A nanobody against Stage II sporulation E

A methionine, flanked by a valine and a lysine in a surface loop, marks this site on the bacterial protein Stage II sporulation E. Other nonpolar side chains lie nearby, interspersed with acidic ones.

The target sequence: MYRMHCAEIWGGTRATNEDLSTRALTASLYSNASEGCKGGDIYYFSVCEADMLTRIAIADVVGHGPDVNRIGRWLYDALAAQVNSHEVGDVLARLNRQVVTECGLKAMTTAAVAGFCFADTQLYISYAGHPPLLLWRQDDQCWRPIELKARLEATNLPLGVMKGIPYDQEQIRLVSGDRLFLYTDGLIEAPDAQGQLFGEERLRAILGQVGNESLLHLKQAVLRAIHEHTGGILTHDDMTLIAIEIN

The starting nanobody: EVQLVESGGGLVQPGGSLRLSCAASGFTISNYLMGWFRQAPGQEREFVALISLSGGRADYSDSAKGRFTISRDNAKNTVYLQMNSLKPEDTGVYFCAALPIENNRVPRDWEFYWGQGTQVTVSS

Folding the sequences together gives this model.
């Protein structure tokens, strides 16, 4: 298990199957590229200087791959610019400015940034067109998506679509043992032999079946279920998942 | 059948104005980001303007900002581009474009639906 240090930013675009920990949380991470797929997945963890705030960023570049490395670098820079800040919507706003300016719609990117602050027990979360994070509360033992409030104006759009998009932020109190599950669309868009997608309902069903088991077992169960669904053929897209437990 | 049909192009003198229209059929534009792109002879198609689903937010290229206004009328299934203070460098074929958006998300294999284009010529 990799133990992160104060002020460290860890991640990138490389294939990984690792467990990591901070003061605030424990995580089990899987990321791998699929043959013949478009775009790429980016993931980062950051720890503040006081080791109280852990931020998690996940992104899926839905355009062609030349821009993935630049977007990954820009996300790293956005996290580093205010390593102590729980204003996770600002990370997305900074990144959007660069993606719109340098790449535009060709490199449209979905992203989510979450931050858990151990000192105030608050989760801060913001999306840019990304699948909602799933939250498991120990007291009701059920997985539910974390949804932001609906807006009438264009907000929280994927990165690269429009300049000046506001990125709203929610704040949710978590307690020790609560869990988060972050993923890219490659998981739920995995097809079977008939072209039927794995889908969010199957994902939540698997997560519900493994309940209180270890984060590693949770990750393995999800990957096994997807592998069975596709018949062992993973050519549709990159897949990234992050299972998290609050310490 | 899904179609976008542009109209309103033509020949205009520098400093003049044109209003382009884009009528959609086969789908409703209410769930689409709508935009305008243009292509000058021998050049790549370039971004001009983009407008949000409700019409409450619009984005423009640097060359269009301050001179062009994109708008939409979802009830008429139509998008407009008002072009003022036209310059010879605005000459080209103008294409209407539609990008599907559902719950703030875009399909993984997204691509614009494109119209056939309307010619705009600004000559001194």
């Amino acid at each position: 298990m990799y133990r992160m240090h104060c002020a460290e930013i860890w991640g990138g675009t490389r294939a990984t199957n690792e467990d990591l920990s901070t003061r605030a949380l424990t995580a089990s991470l899987y990321s791998n590229a699929s043959e013949g797929c478009k775009g790429g997945d980016i993931y980062y963890f950051s720890v503040c200087e006081a080791d109280m705030l852990t931020r998690i960023a996940i992104a899926d570049v839905v355009g062609h791959g030349p821009d993935v490395n630049r977007i990954g670098r820009w996300l790293y820079d956005a996290l580093a610019a205010q390593v102590n800040s729980h204003e996770v919507g600002d990370v997305l706003a900074r990144l959007n400015r660069q993606v719109v300016t340098e790449c535009g719609l060709k490199a449209m990117t979905t992203a989510a940034v979450a931050g858990f602050c151990f000192a105030d027990t608050q989760l801060y979360i913001s999306y840019a067109g990304h699948p909602p994070l799933l939250l498991w509360r120990q007291d009701d033992q059920c997985w539910r998506p974390i949804e932001l409030k609906a807006r009438l104006e264009a907000t929280n759009l994927p990165l690269g679509v429009m300049k000046g998009i506001p990125y709203d932020q929610e704040q949710i109190r978590l307690v020790s043992g609560d869990r988060l599950f972050l993923y890219t669309d490659g998981l739920i868009e995995a097809p079977d032999a008939q072209g039927q997608l794995f889908g969010e309902e199957r994902l939540r069903a698997i997560l519900g079946q493994v309940g209180n088991e270890s984060l590693l077992h949770l990750k393995q169960a999800v990957l096994r279920a997807i592998h069975e669904h596709t018949g062992g053929i993973l050519t549709h897209d990159d897949m990234t998942l992050i299972a998290i437990e609050i310490n | 059948e899904v179609q976008l049909v542009e109209s309103g192009g033509g020949l205009v003198q520098p400093g003049g104005s044109l209003r382009l229209s884009c009528a959609a059929s086969g789908f409703t534009i209410s769930n689409y980001l709508m935009g305008w792109f243009r292509q000058a002879p021998g050049q790549e198609r370039e971004f001009v303007a983009l407008i949000s689903l409700s019409g409450g937010r619009a984005d423009y290229s640097d060359s269009a900002k301050g001179r062009f206004t994109i708008s939409r009328d979802n009830a008429k299934n139509t998008v407009y581009l008002q072009m003022n203070s036209l310059k010879p460098e605005d000459t080209g074929v103008y294409f209407c474009a539609a990008l599907p958006i559902e719950n703030n998300r875009v399909p993984r294999d997204w691509e614009f639906y494109w119209g056939q284009g309307t010619q705009v010529t600004v000559s001194s």

Residues are numbered sequentially along each chain, without an antibody scheme, which makes that methionine M162. In the starting model, the binder's CDR2 meets the target loop from V161 to G164, while CDR3 covers target L105 and M108 and reaches several acids. Every structure and outcome here is computed, and none has been confirmed by experiment. Each design makes one swap in the binder and is compared with the parent sequence, the best up to that point.

1. R108N, in CDR3, is predicted to be harmless but brings no gain, so the parent sequence stands. The arginine forms salt bridges with target E189 and D237, whereas the shorter, neutral asparagine only grazes E189 and its neighbors. Binder R105 also loses its bridge to target D185. New contacts, including binder F37 against target L105, may compensate.

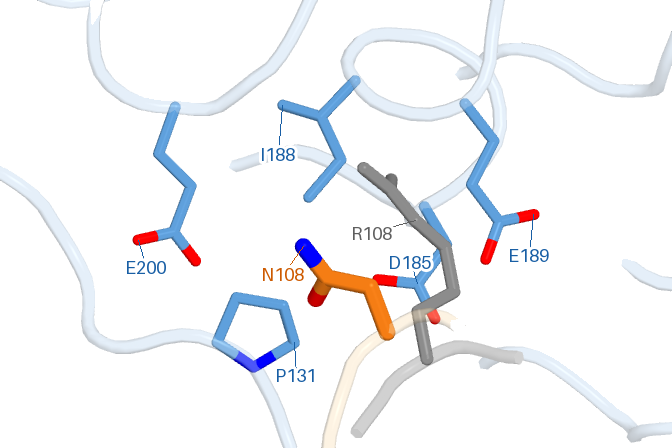
R108N is shown with the old binder laid onto the new pose, the old side chain gray, the new one orange, and target P131, D185, I188, E189 and E200 blue. Each close-up shows one of several predicted models, with close polar atoms joined by dashes; the text follows the consensus of the predictions, so the two can differ.

2. G56H, in CDR2, leaves the modelled interaction about the same and is not kept. Histidine, like glycine, merely brushes target E153, so the added ring seems to find little to hold.

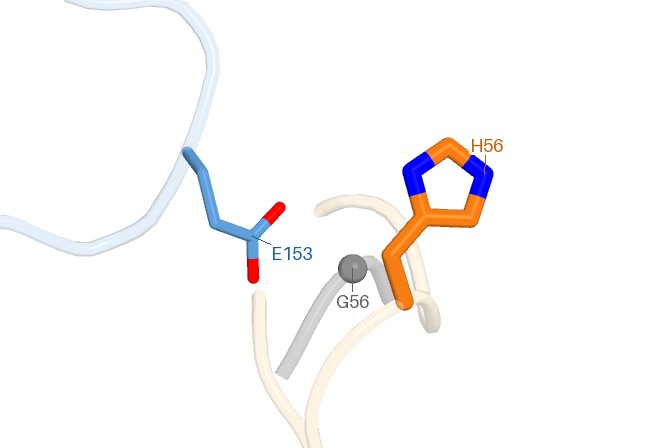
G56H appears beside target E153.

3. L33N, in CDR1, is disfavored by the calculation and is dropped. The leucine lies at the fringe of target V161 and M162. The variant cannot be placed reliably, so its contacts are unknown, but a polar amide may be a poor neighbor for this nonpolar pair.

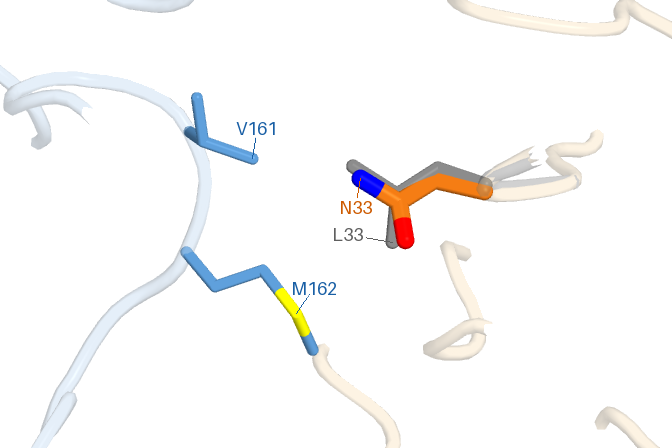
L33N is laid onto the earlier pose near target V161 and M162.

4. With S54W, in CDR2, the binder is predicted to bind better, and this design becomes the parent sequence. Serine scarcely reaches target L152 and E153. Tryptophan rests against L152 and hydrogen-bonds to its backbone, while binder L50 and D59 gain contact with target M162. The large ring plausibly spans a gap that serine leaves open.

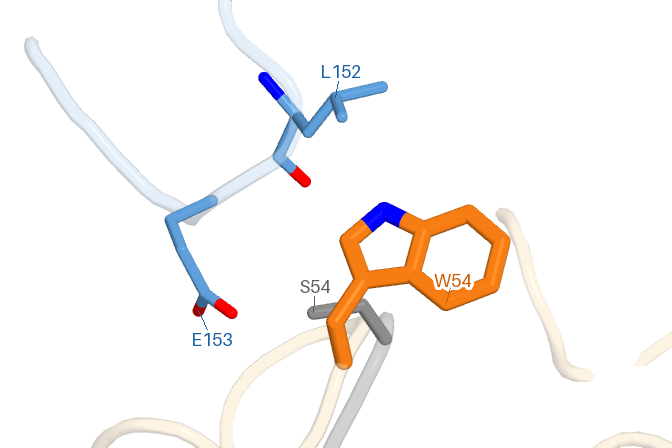
S54W is seen with target L152 and E153.

5. W110F, in CDR3, makes no appreciable difference to predicted binding, and tryptophan stays. Both rings touch target M108, with phenylalanine exchanging target L105 for V62. This nonpolar patch appears to accept either aromatic side chain.

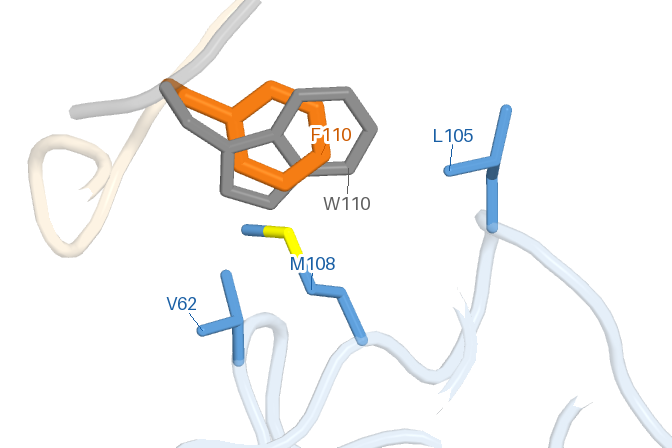
W110F is drawn among target V62, L105 and M108.

6. The calculation is indifferent to G56K, which is set aside. Glycine has no persistent partner in this parent sequence, and lysine lies against target E153. Despite their opposite charges, no salt bridge appears, which may be why the contact adds so little.

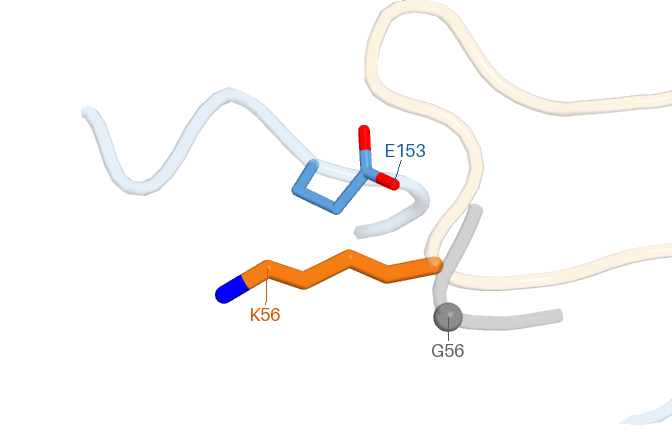
Target E153 is shown next to G56K.

7. D59G, in CDR2, is expected to give a weaker binder and is discarded. Aspartate fits against target M162 and K163 and hydrogen-bonds to the K163 backbone, whereas glycine keeps only a glancing contact with M162. Binder W54 also loses its hydrogen bond to target L152. These losses apparently outweigh the contacts gained elsewhere.

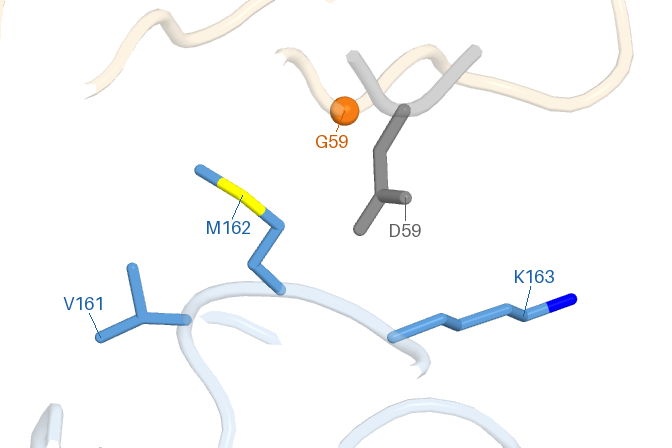
D59G is pictured with target V161, M162 and K163.

8. L50D, in CDR2, is predicted to be very harmful, so leucine remains. It sits against target V161 and M162, and the variant yields no trustworthy arrangement of the complex. The likely cause is the cost of stripping water from a carboxylate beside side chains that offer it no polar partner.

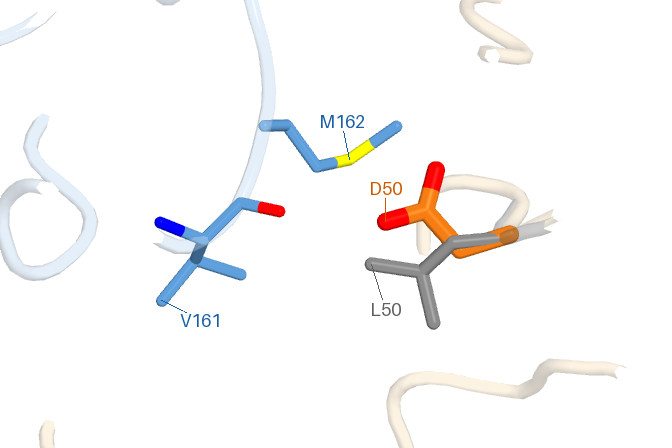
L50D is overlaid on the earlier pose beside target V161 and M162.

9. V106I, in CDR3, is neutral in the calculation and is not adopted. Isoleucine touches target M108 and P158 just as valine does, while binder L50 loses contact with target M162. The extra carbon brings no evident benefit in this shape.

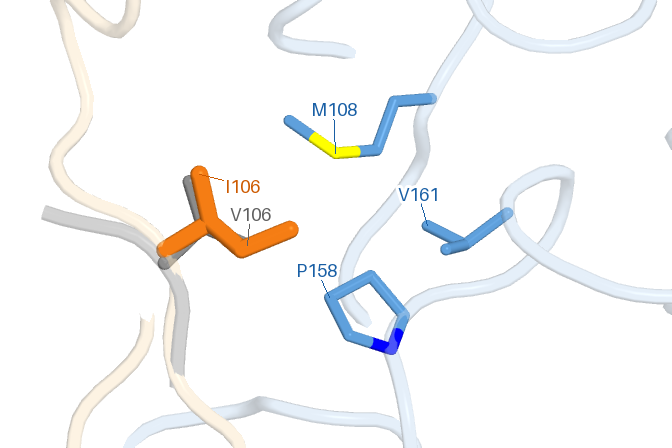
V106I appears with target M108, P158 and V161.

10. With S52R, in CDR2, the modelled interaction gets much weaker, and the swap is rejected. The small serine nestles against target M162. No dependable pose emerges for the variant, but arginine is probably too large for the space along this loop.

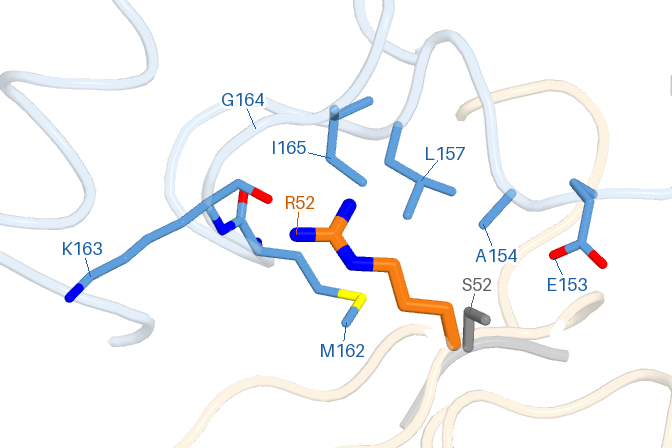
S52R is placed on the earlier pose among target residues including E153, A154, L157 and M162.

11. R57Q, in CDR2, is predicted to bind about as well as the parent sequence, which is retained. Arginine leans on target M162 and hydrogen-bonds to the backbone of target G164, while glutamine only skims that region. The arginine's contacts therefore seem to contribute little on balance.

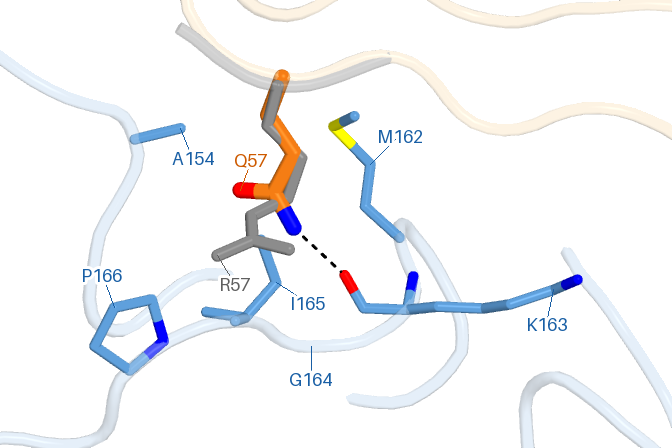
R57Q is shown near target A154 and the stretch from M162 to P166.

12. V106L is favored by the calculation and is carried forward. Leucine keeps valine's partners, target M108 and P158, and hydrogen bonds to target E153 appear from binder S52 and the W54 backbone. Since isoleucine is the same size and brings no gain, shape probably matters: branching farther from the backbone may let leucine settle better.

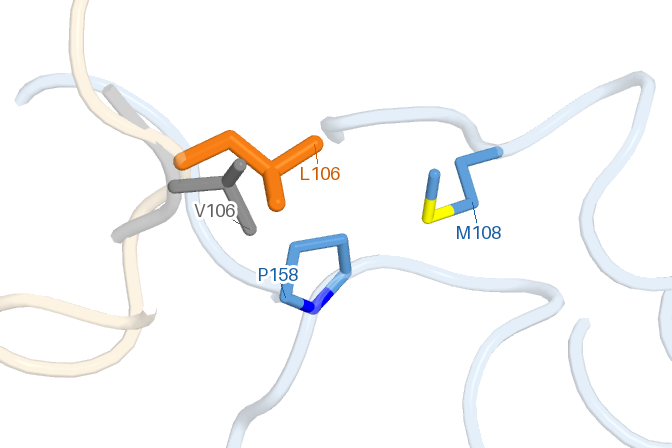
V106L is drawn against target M108 and P158.

13. G56I is predicted to be helpful and joins the parent sequence. The glycine backbone by now hydrogen-bonds to target E153, yet isoleucine makes no lasting target contact. Binder S52 gains contact with target M162, and the W54 backbone loses its bond to E153. These contacts do not explain the gain, and the comparison with histidine and lysine is imperfect because their parent sequences differ.

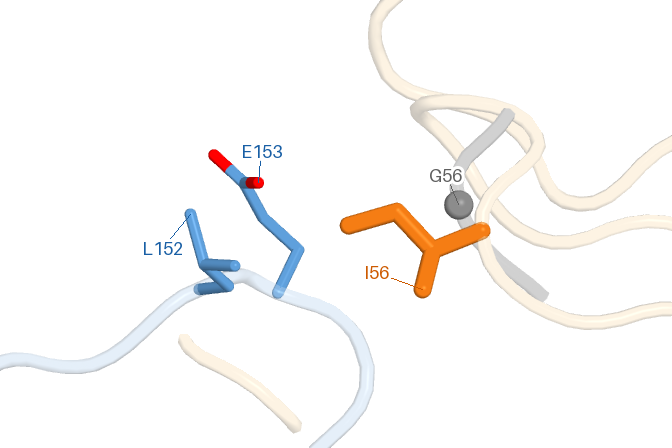
G56I is seen alongside target L152 and E153.

14. The A58F design, altered in CDR2, is predicted to bind worse and is left behind. Alanine lightly touches target M162, whereas phenylalanine finds no stable partner, although the binder's W54 backbone regains its bond to target E153. The contacts offer no clear cause, though the ring may be awkward to accommodate.

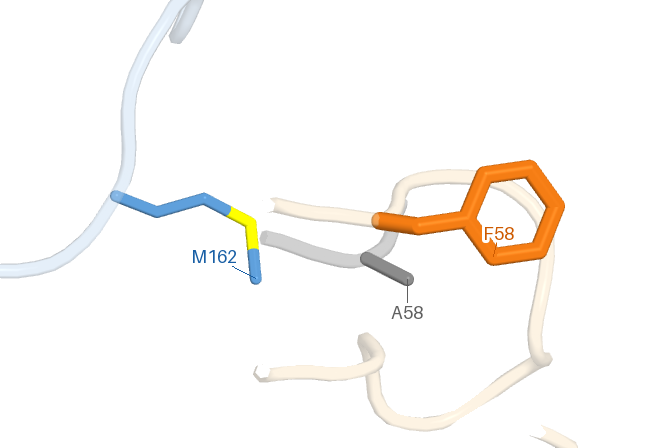
A58F is pictured near target M162.

15. With L53Y, in CDR2, the modelled interaction gets stronger, and the swap is kept. Leucine hardly meets target E153, but tyrosine lies against both E153 and A154 and hydrogen-bonds to E153 through its own backbone. Binder W54 adds a backbone bond to E153 while giving up its packing against target L152, and binder L99 reaches target V161. The broad ring may help seat CDR2 along the target loop.

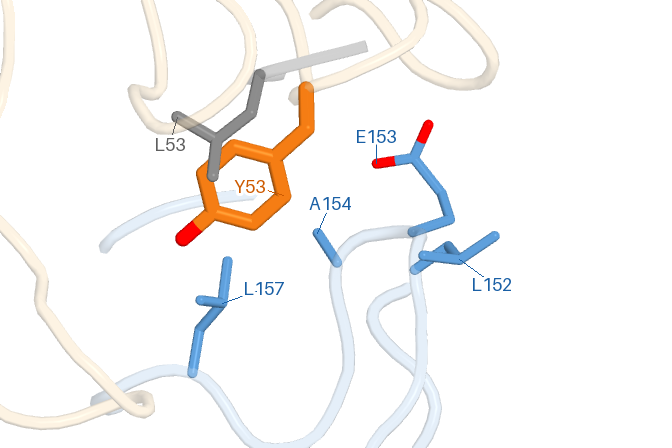
L53Y appears with target L152, E153, A154 and L157.

The best design overall is L53Y/S54W/G56I/V106L. It is expected to be a far stronger binder than the starting nanobody, and its interface is modelled with confidence.

Its sequence: EVQLVESGGGLVQPGGSLRLSCAASGFTISNYLMGWFRQAPGQEREFVALISYWGIRADYSDSAKGRFTISRDNAKNTVYLQMNSLKPEDTGVYFCAALPIENNRLPRDWEFYWGQGTQVTVSS

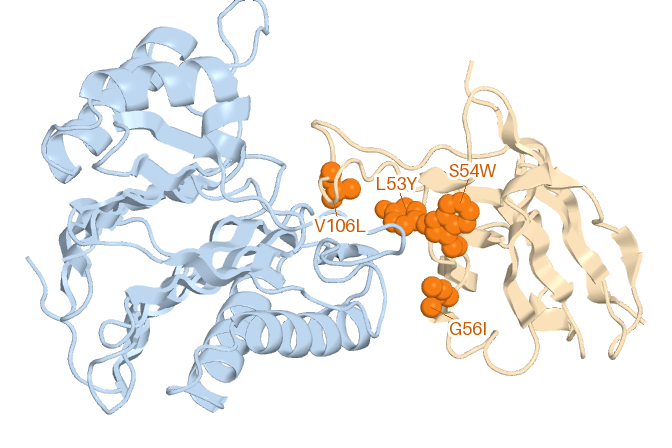
The whole final complex shows the target in pale blue, the binder in pale orange and the L53Y/S54W/G56I/V106L side chains as orange spheres.

The predictions favor a binder that fits closely around target V161 and M162. That means nonpolar leucines at binder positions 33 and 50, a small serine at 52, and an aspartate at 59 that bonds to the target backbone. Along target L152 to A154, they favor aromatic residues at binder positions 53 and 54, accompanied by backbone hydrogen bonds. Isoleucine is preferred at 56 for unclear reasons, though it does touch target E153 in the final model.

In CDR3, leucine at 106 suits target M108 and P158 better than valine or isoleucine, and either tryptophan or phenylalanine serves at 110. Binder R105 pairs with target D185 and E200, but its importance is untested, and the arginines at 57 and 108 can each give way to an amide at no evident cost. The swaps to avoid, by these predictions, are above all an acid at 50 or a long, charged side chain at 52, followed by a polar residue at 33, a bulky ring at 58 and loss of the side chain at 59.